Substitutions in a minibinder against a Planctomycetia cysteine methyltransferase

The target was a cysteine methyltransferase from Planctomycetia, possibly a single domain of the full protein.

Target sequence: MSQLPRTDRKASHSEQPASGTLIQDAVTTAVMKLREGEVVSFGDIARKAGHPRAARAAGAILSKSGDSLPWWRVVYANGHLPPCNPSLQAERLMSEGVQLRGFRVLASPQGRFRSSQSKTDS

Starting minibinder: MSLAEKKEKIKAQIREAIRIFRNAEKLDPETKAEIERLEKSVARDMKRDLGIDPDEVIMYFEHAAIGFESDKKETFKAMFEFLFDLVDEAGQ

In silico complex, binder last:
């Protein structure tokens, strides 16, 4: 099933993706779209990926991605950094203008933690 | 039911999940099934009562289980502290 004919047609038949990589591709695409200073949650990635199991997949994919993905831009819903590598993540986030207290995001230029003052122009 | 009562009902389920983890030496299939049932109930209730995306809740439980199985006590503890913070801060 995942062999010859499906890879030949993925551009013209986008609804026929290979096996279990559908979820992985959707998560990867959603994470790759994150820009400098944009911080979101694992749930936000799952919603962008459009799959009911994407949240669990996002955790696994990001833990194994290394720097091939901007993994540091994904945190928990309340701003806490995953405990896997929080010091490195905090350093990268701060360099992108994200404000933290300890290992918790307080505000970011873009995304889920955008400051309410920067959003309320009126 | 008041928002405070809804939050306490959710927290009671989270505390039950913690109790199950702490009474287990390891996560055998029966224990995993019991924790997953609580995860689903908490996720459902947090969506219904607090408007929190179930995918957010699943991540806390998933990473807590990983922390437990890897004997990373600080990770395990942190996941539930973060989850309680999420409940407490809802509706603020």
């Amino acid at each position: 099933m995942s062999q010859l004919p499906r890879t030949d047609r993925k551009a013209s038949h986008s609804e026929q993706p290979a096996s279990g990589t559908l979820i992985q591709d959707a998560v990867t695409t959603a994470v790759m779209k994150l820009r400098e200073g944009e911080v979101v949650s694992f749930g936000d990635i799952a919603r962008k990926a459009g799959h009911p199991r994407a949240a669990r997949a996002a955790g696994a994919i990001l833990s194994k991605s290394g720097d091939s993905l901007p993994w540091w831009r994904v945190v928990y819903a309340n701003g806490h950094l995953p405990p896997c590598n929080p010091s490195l993540q905090a350093e990268r986030l701060m360099s992108e203008g994200v404000q933290l207290r300890g290992f918790r995001v307080l505000a970011s230029p873009q995304g889920r933690f955008r400051s309410s003052q920067s959003k309320t122009d009126s | 039911m008041s928002l405070a009562e809804k939050k306490e009902k959710i927290k009671a389920q989270i505390r039950e999940a913690i109790r199950i983890f702490r009474n287990a030496e390891k996560l055998d299939p029966e224990t995993k099934a019991e924790i997953e049932r609580l995860e689903k109930s908490v996720a459902r209730d947090m969506k219904r009562d607090l408007g929190i995306d179930p995918d957010e809740v699943i991540m806390y439980f998933e990473h807590a289980a990983i922390g437990f199985e890897s004997d990373k006590k600080e990770t395990f503890k942190a996941m539930f502290e973060f989850l309680f913070d999420l409940v407490d801060e809802a509706g603020q």

All structures and binding effects described here were predicted by a model, and none was measured in an experiment.

The first mutant carried S70->I in binder helix 3, where the serine had no consistent contact with the target. Computed binding went up sharply, and this mutant became the parent. The isoleucine only grazed target C84 and N85, but the binder shifted: its M59 gained contacts with target R56 and Y76, while its E39 and D53 lost their salt bridges. The gain probably owed more to this reseating than to the isoleucine's own light contacts.

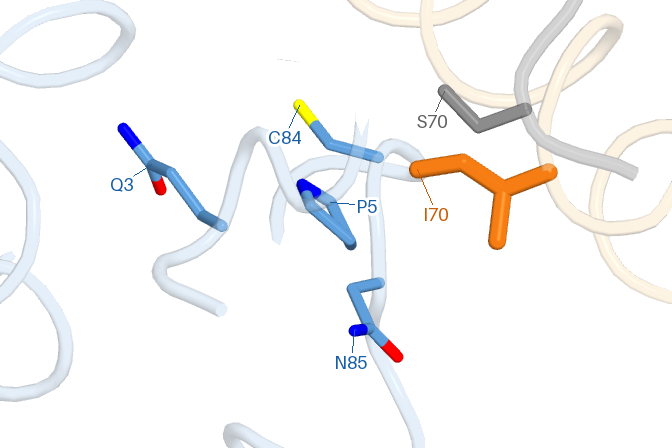
S70->I near target C84 and N85, with the old binder laid onto the new pose, the old side chain gray, the new one orange and target residues blue. In every panel, a dashed line is a polar contact in that particular model; the text counts only contacts that most of the models share.

M59->Q/I66->D/F82->Y changed binder helices 3 and 4. M59 had lain against target F42, R56 and Y76, with a backbone hydrogen bond to Y76. I66 had brushed target S63 and C84, and F82 had rested on target Y76, N78 and H80. The predicted effect was strongly negative, and the model could not place the binder reliably. Putting a charge at nonpolar position 66 may have been costly, though the three substitutions were not separated.

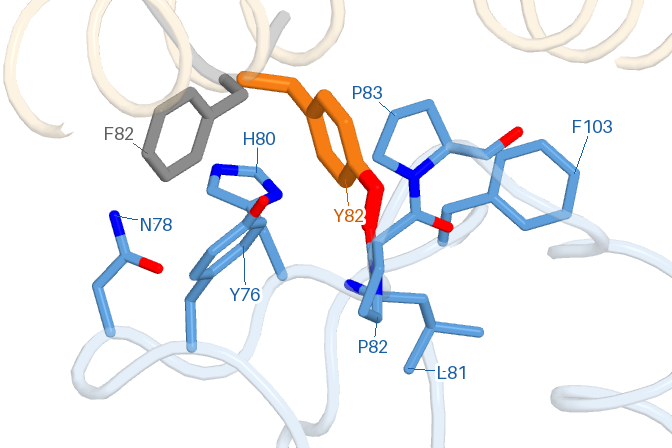
F82->Y with target Y76, N78, H80 and neighboring residues.

E56->Q/M59->L/G67->A lay entirely in binder helix 3. Besides the methionine on target F42, R56 and Y76, it replaced a glutamate that skimmed target Y76 and A77 and a glycine just within reach of target P83 and C84. By the model, this mutant was much less likely to bind. No trustworthy complex emerged, so any explanation is tentative, but a branched leucine or an added methyl group could have crowded the helix against the target.

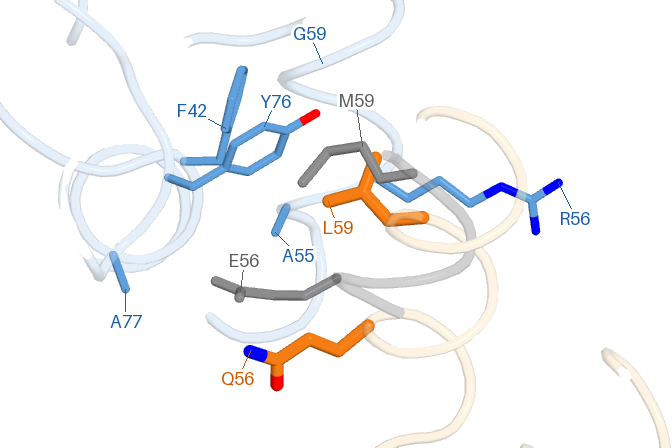
M59->L and E56->Q with target F42, A55, R56, Y76 and A77.

Y60->H replaced a helix 3 tyrosine that leaned on target Y76 and P83 and made a backbone hydrogen bond to Y76. Computed binding stayed about level, and the parent was retained. Histidine still met both residues, although that bond disappeared and binder M59 and H63 each lost an interaction with target Y76. A smaller ring apparently covered this spot adequately.

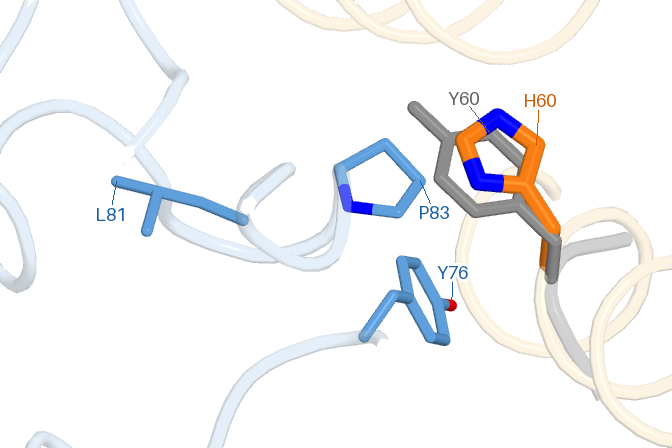
Y60->H beside target Y76, L81 and P83.

In binder helix 4, E74->A removed a glutamate that lay across target P86 and F103 and hydrogen-bonded to target S87. The predicted effect was neutral, so the substitution was not kept. Alanine preserved the contacts with P86 and F103, and binder A64, K77 and A78 picked up others nearby, while binder I58 left target R56. The hydrogen bond seemed dispensable, perhaps because the new packing offset its loss.

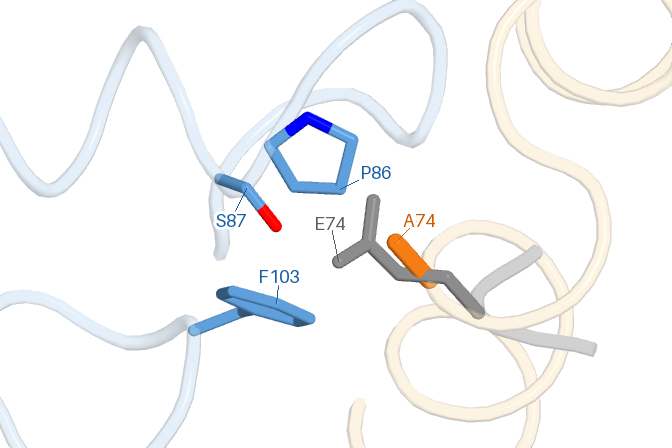
E74->A with target P86, S87 and F103.

H63->Y altered a well-surrounded position in helix 3. The histidine had touched target F42, Y76, P82, P83 and C84 and hydrogen-bonded to Y76. The model found this mutant about as likely to bind as the parent, which stayed in place. Tyrosine gave up target Y76 but reached target G59 and S63, hydrogen-bonding to the G59 backbone. The longer ring appeared to trade one set of interactions for a comparable one.

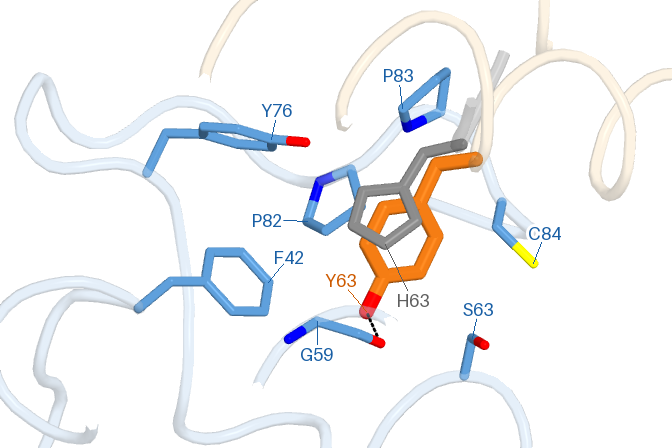
H63->Y among target F42, G59, S63, Y76, P82, P83 and C84.

E56->K/I58->M/A78->L came next. Binder E56 had lightly touched target Y76 and A77, I58 had rested against target R56, and A78, in helix 4, had grazed target P83. A large predicted loss followed, with no dependable placement of the binder. Leucine may have been too bulky at 78, or lysine unwelcome near an arginine-rich surface, but the combination could not distinguish these possibilities.

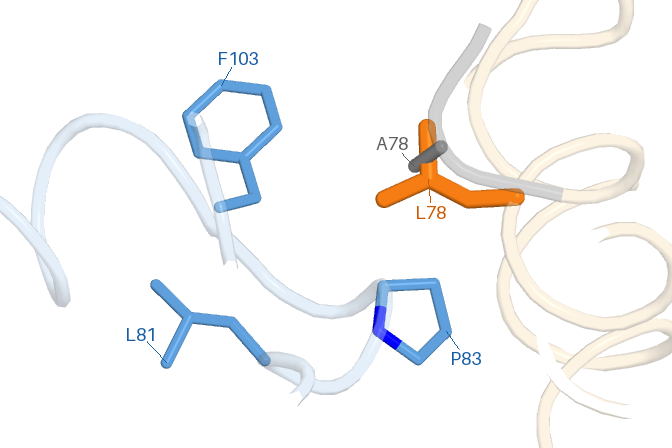
A78->L near target L81, P83 and F103.

K40->E/Y60->V/F82->Y spanned three binder helices. K40, in helix 2, had made no lasting target contact, whereas Y60 had met target Y76 and P83, and F82 had met target Y76, N78 and H80. The combination was expected to enhance affinity, and it became the new parent. E40 remained away from the target, while V60 and Y82 kept their predecessors' packing partners. The binder shifted, bringing its M79 onto target P83 and losing the backbone hydrogen bonds from positions 59 and 60 to target Y76. The compact valine may have let the helices settle differently, though no substitution could be credited alone. The presence of Y82 here did suggest that it had not, by itself, caused the earlier loss with M59->Q/I66->D/F82->Y.

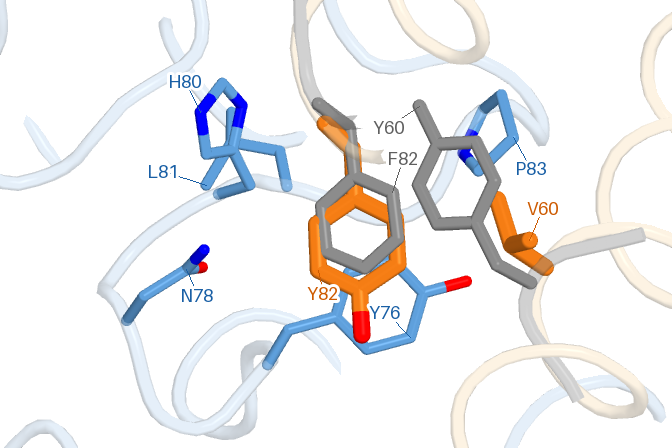
F82->Y and Y60->V with target Y76, N78, H80 and P83.

On this parent, I58->L/L86->A/E89->N changed the isoleucine lying against target R56, a helix 4 leucine that brushed target N78, and a helix 4 glutamate salt-bridged to target R104. Computed binding went down, and the mutant was set aside. L58 still met R56, but A86 and N89 had no steady partners. Binder E56 and H63 gained hydrogen bonds to the target backbone, evidently without making up the difference. Losing the charge opposite target R104 was a plausible cause, as was the smaller side chain at 86.

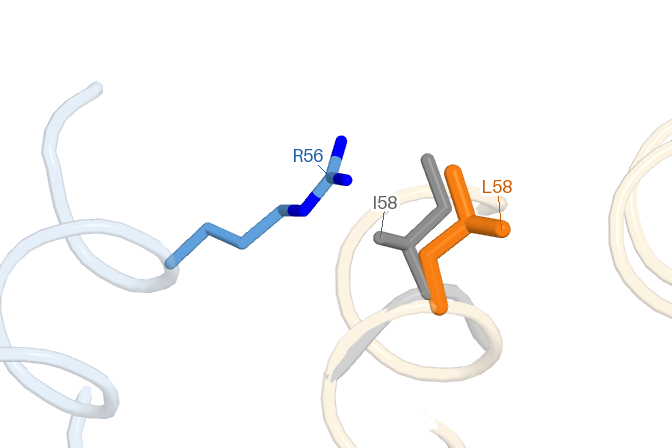
I58->L next to target R56.

D55->E/M59->Q/E89->D involved the helix 3 aspartate resting on target R56, the methionine covering target F42, A55, R56 and Y76, and the glutamate paired with target R104. Expected affinity was essentially unchanged, and the parent stood. E55 formed a salt bridge with R56. Q59 lost F42 but kept R56 and Y76 and hydrogen-bonded to the A55 backbone, while the shorter D89 only just reached R104. Gains and losses may have cancelled, and glutamine was tolerable at 59 in at least this setting.

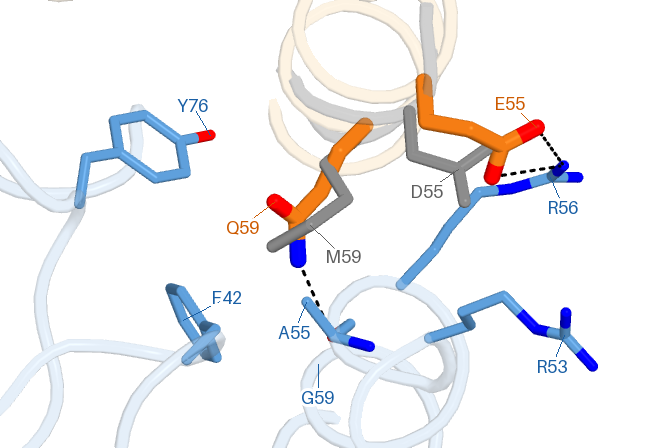
M59->Q and D55->E with target F42, A55, R56 and Y76.

A78->L was then made alone, at a helix 4 alanine that now sat against target P83 and F103. The substitution was expected to reduce affinity and was dropped. Leucine added target P86 to those partners, but binder I70 lost target N85, E74 lost its hydrogen bond to target S87, and M79 lost target P83. The larger side chain probably propped its neighbors away from the surface, which may also have contributed to the loss in the earlier mutant containing it.

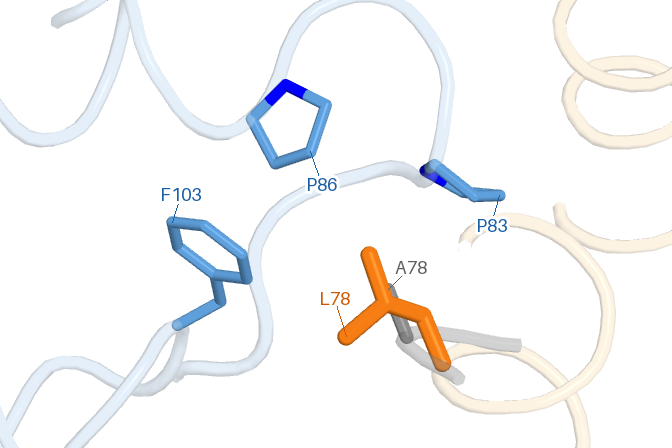
A78->L against target P83, P86 and F103.

I66->M exchanged the helix 3 isoleucine touching target C84 for an unbranched side chain. There was no appreciable predicted gain or loss, and isoleucine was kept. Methionine reached target S63 as well as C84, while binder H63 lost its own contact with C84. The site seemed to accept either nonpolar shape.

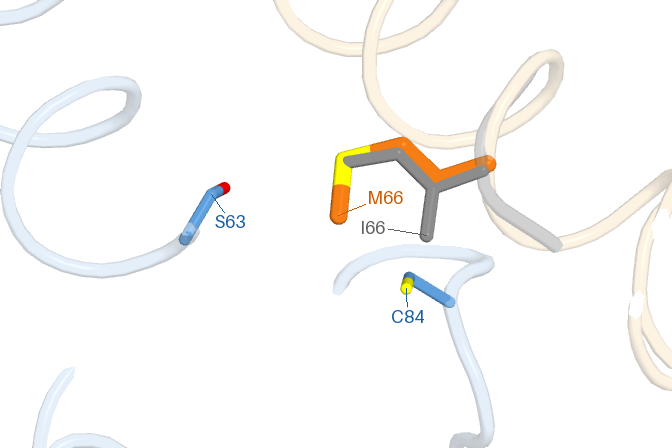
I66->M with target S63 and C84.

In E62->L/A64->R/L86->Y, the helix 3 glutamate had formed a salt bridge with target R56, A64 had skimmed target P83, and L86 had skimmed target N78. The predicted effect was severely negative, and the model settled on no reliable binding arrangement. Arginine and tyrosine may have been too large for their positions, or the missing salt bridge may have mattered.

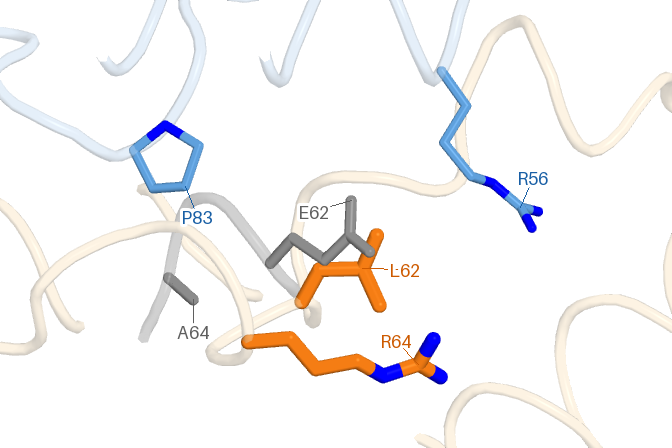
E62->L and A64->R near target R56 and P83.

E62->D shortened that same binder glutamate, the partner of target R56, by one carbon. Computed binding hardly moved, leaving the parent unchanged. Aspartate maintained the salt bridge, presumably because the flexible arginine could meet an acid of either length.

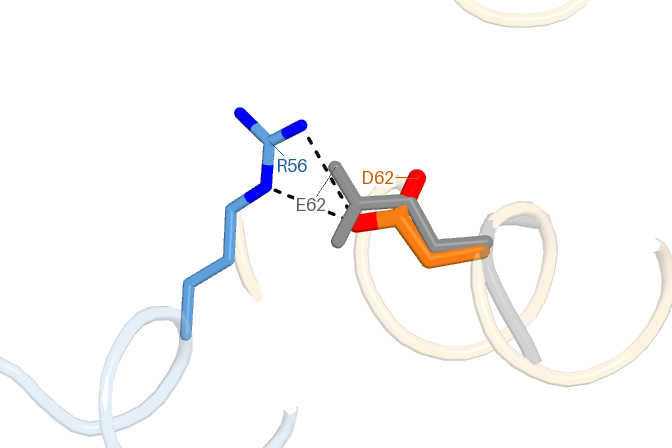
E62->D opposite target R56.

E62->K reversed the binder's charge facing target R56. Again the predicted effect was negligible, and the glutamate stayed. Lysine made no persistent contact with the target, so the salt bridge seemed to contribute little, as is common for exposed ion pairs. This made A64->R and L86->Y the likelier sources of the loss in the mutant that also carried E62->L.

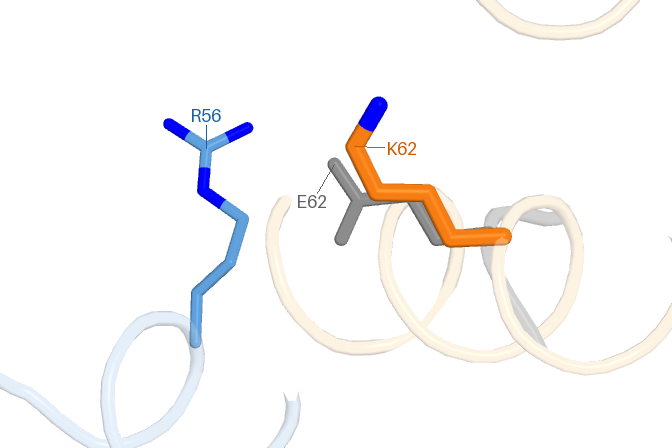
E62->K opposite target R56.

Y82->H replaced the helix 4 tyrosine lying on target Y76, N78 and H80. By the model, binding was about as likely as before, and the substitution was not carried forward. Histidine stayed against Y76 and H80 and hydrogen-bonded to N78, while binder A64 gained contact with target P83. Since phenylalanine, tyrosine and histidine all occupied this site, a flat ring may have been the useful common feature.

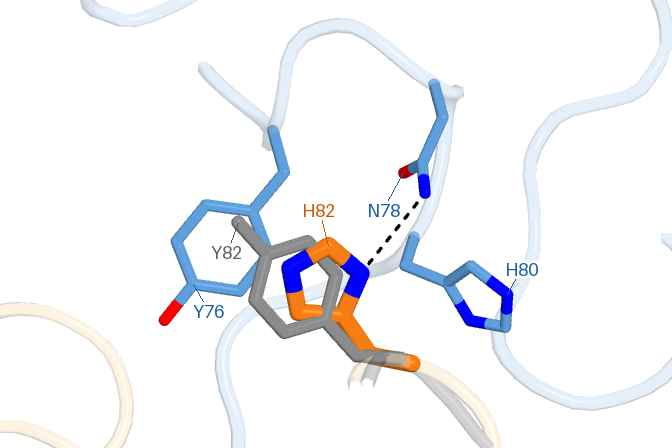
Y82->H with target Y76, N78 and H80, the old binder laid onto the new pose.

E74->N/T75->L/E81->N was confined to binder helix 4. E74 had contacted target P86 and F103 and hydrogen-bonded to target S87, while T75 and E81 had only brushed target P83 and H80, respectively. The result was a predicted loss, so the parent remained. N74 kept only F103, and L75 and N81 stayed marginal. Binder M59 and I66 lost target A55 and C84, although binder H63 and A64 gained contacts. Alanine had been tolerated at 74 in the previous parent, so the missing hydrogen bond was an unlikely sole cause. Asparagine's poor fit to helices, or the added bulk at 75, may have contributed.

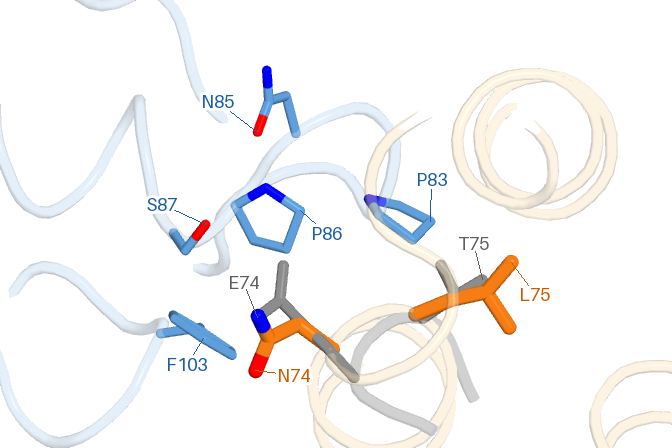
E74->N and T75->L near target P83, N85, P86, S87 and F103.

T75->E placed an acid at the helix 4 threonine that had grazed target P83. Computed binding fell steeply, and the mutant was discarded. Glutamate reached target F103, but the binder shifted, and its M59, V60 and E74 lost target A55, P83 and P86, respectively. A long, charged side chain beside this largely nonpolar patch probably disturbed the seating of both helices.

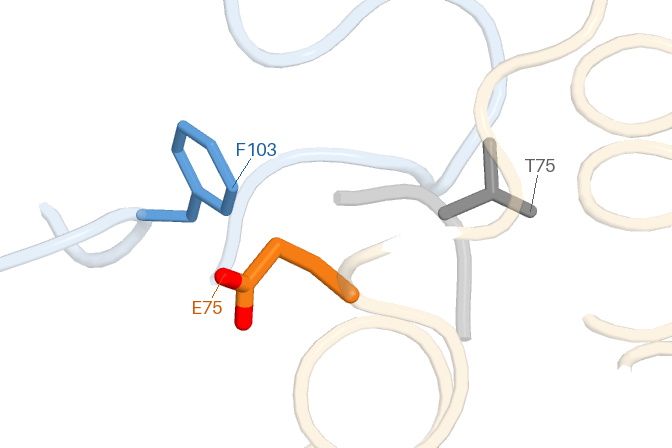
T75->E beside target F103, with the old binder laid onto the new pose.

The best design overall was K40->E/Y60->V/S70->I/F82->Y. It had a confidently modelled interface and a large predicted gain over the starting minibinder.

Final minibinder: MSLAEKKEKIKAQIREAIRIFRNAEKLDPETKAEIERLEESVARDMKRDLGIDPDEVIMVFEHAAIGFEIDKKETFKAMFEYLFDLVDEAGQ

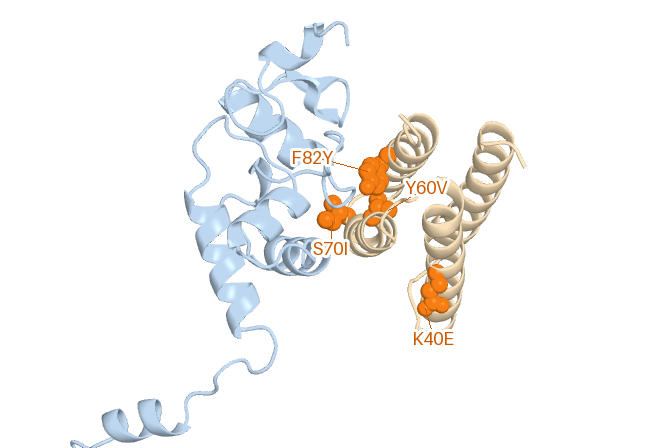
The whole final complex, with the target pale blue, the binder pale orange and side chains that differ from the start shown as orange spheres.

The predictions favored a binder whose helices 3 and 4 fitted closely around target Y76 and the loop containing P83. In helix 3, binder M59 and H63 covered target F42 and Y76, V60 lay against Y76 and P83, and I66 and I70 met C84 and N85. Isoleucine at 70 was the only substitution to give a predicted gain by itself. Position 66 suited isoleucine or methionine, 63 took histidine or tyrosine, and 60 did not need a large ring. In helix 4, the model favored a small residue at 78 and methionine at 79 against target P83, threonine at 75, and an aromatic ring at 82 against target Y76, N78 and H80.

Charges at the edges were of unequal value. Binder D85 and E89 paired with target R104, and an acid at 89 seemed worth keeping, though it was never tested alone. The salt bridge from binder E62 to target R56 and the hydrogen bond from binder E74 to target S87 appeared optional. The predictions argued most directly against bulk at 78 and an acid at 75, where a new contact came at the expense of neighboring ones. Aspartate at 66 and large side chains at 64, 67 or 86 also called for caution, although that evidence came only from combined substitutions.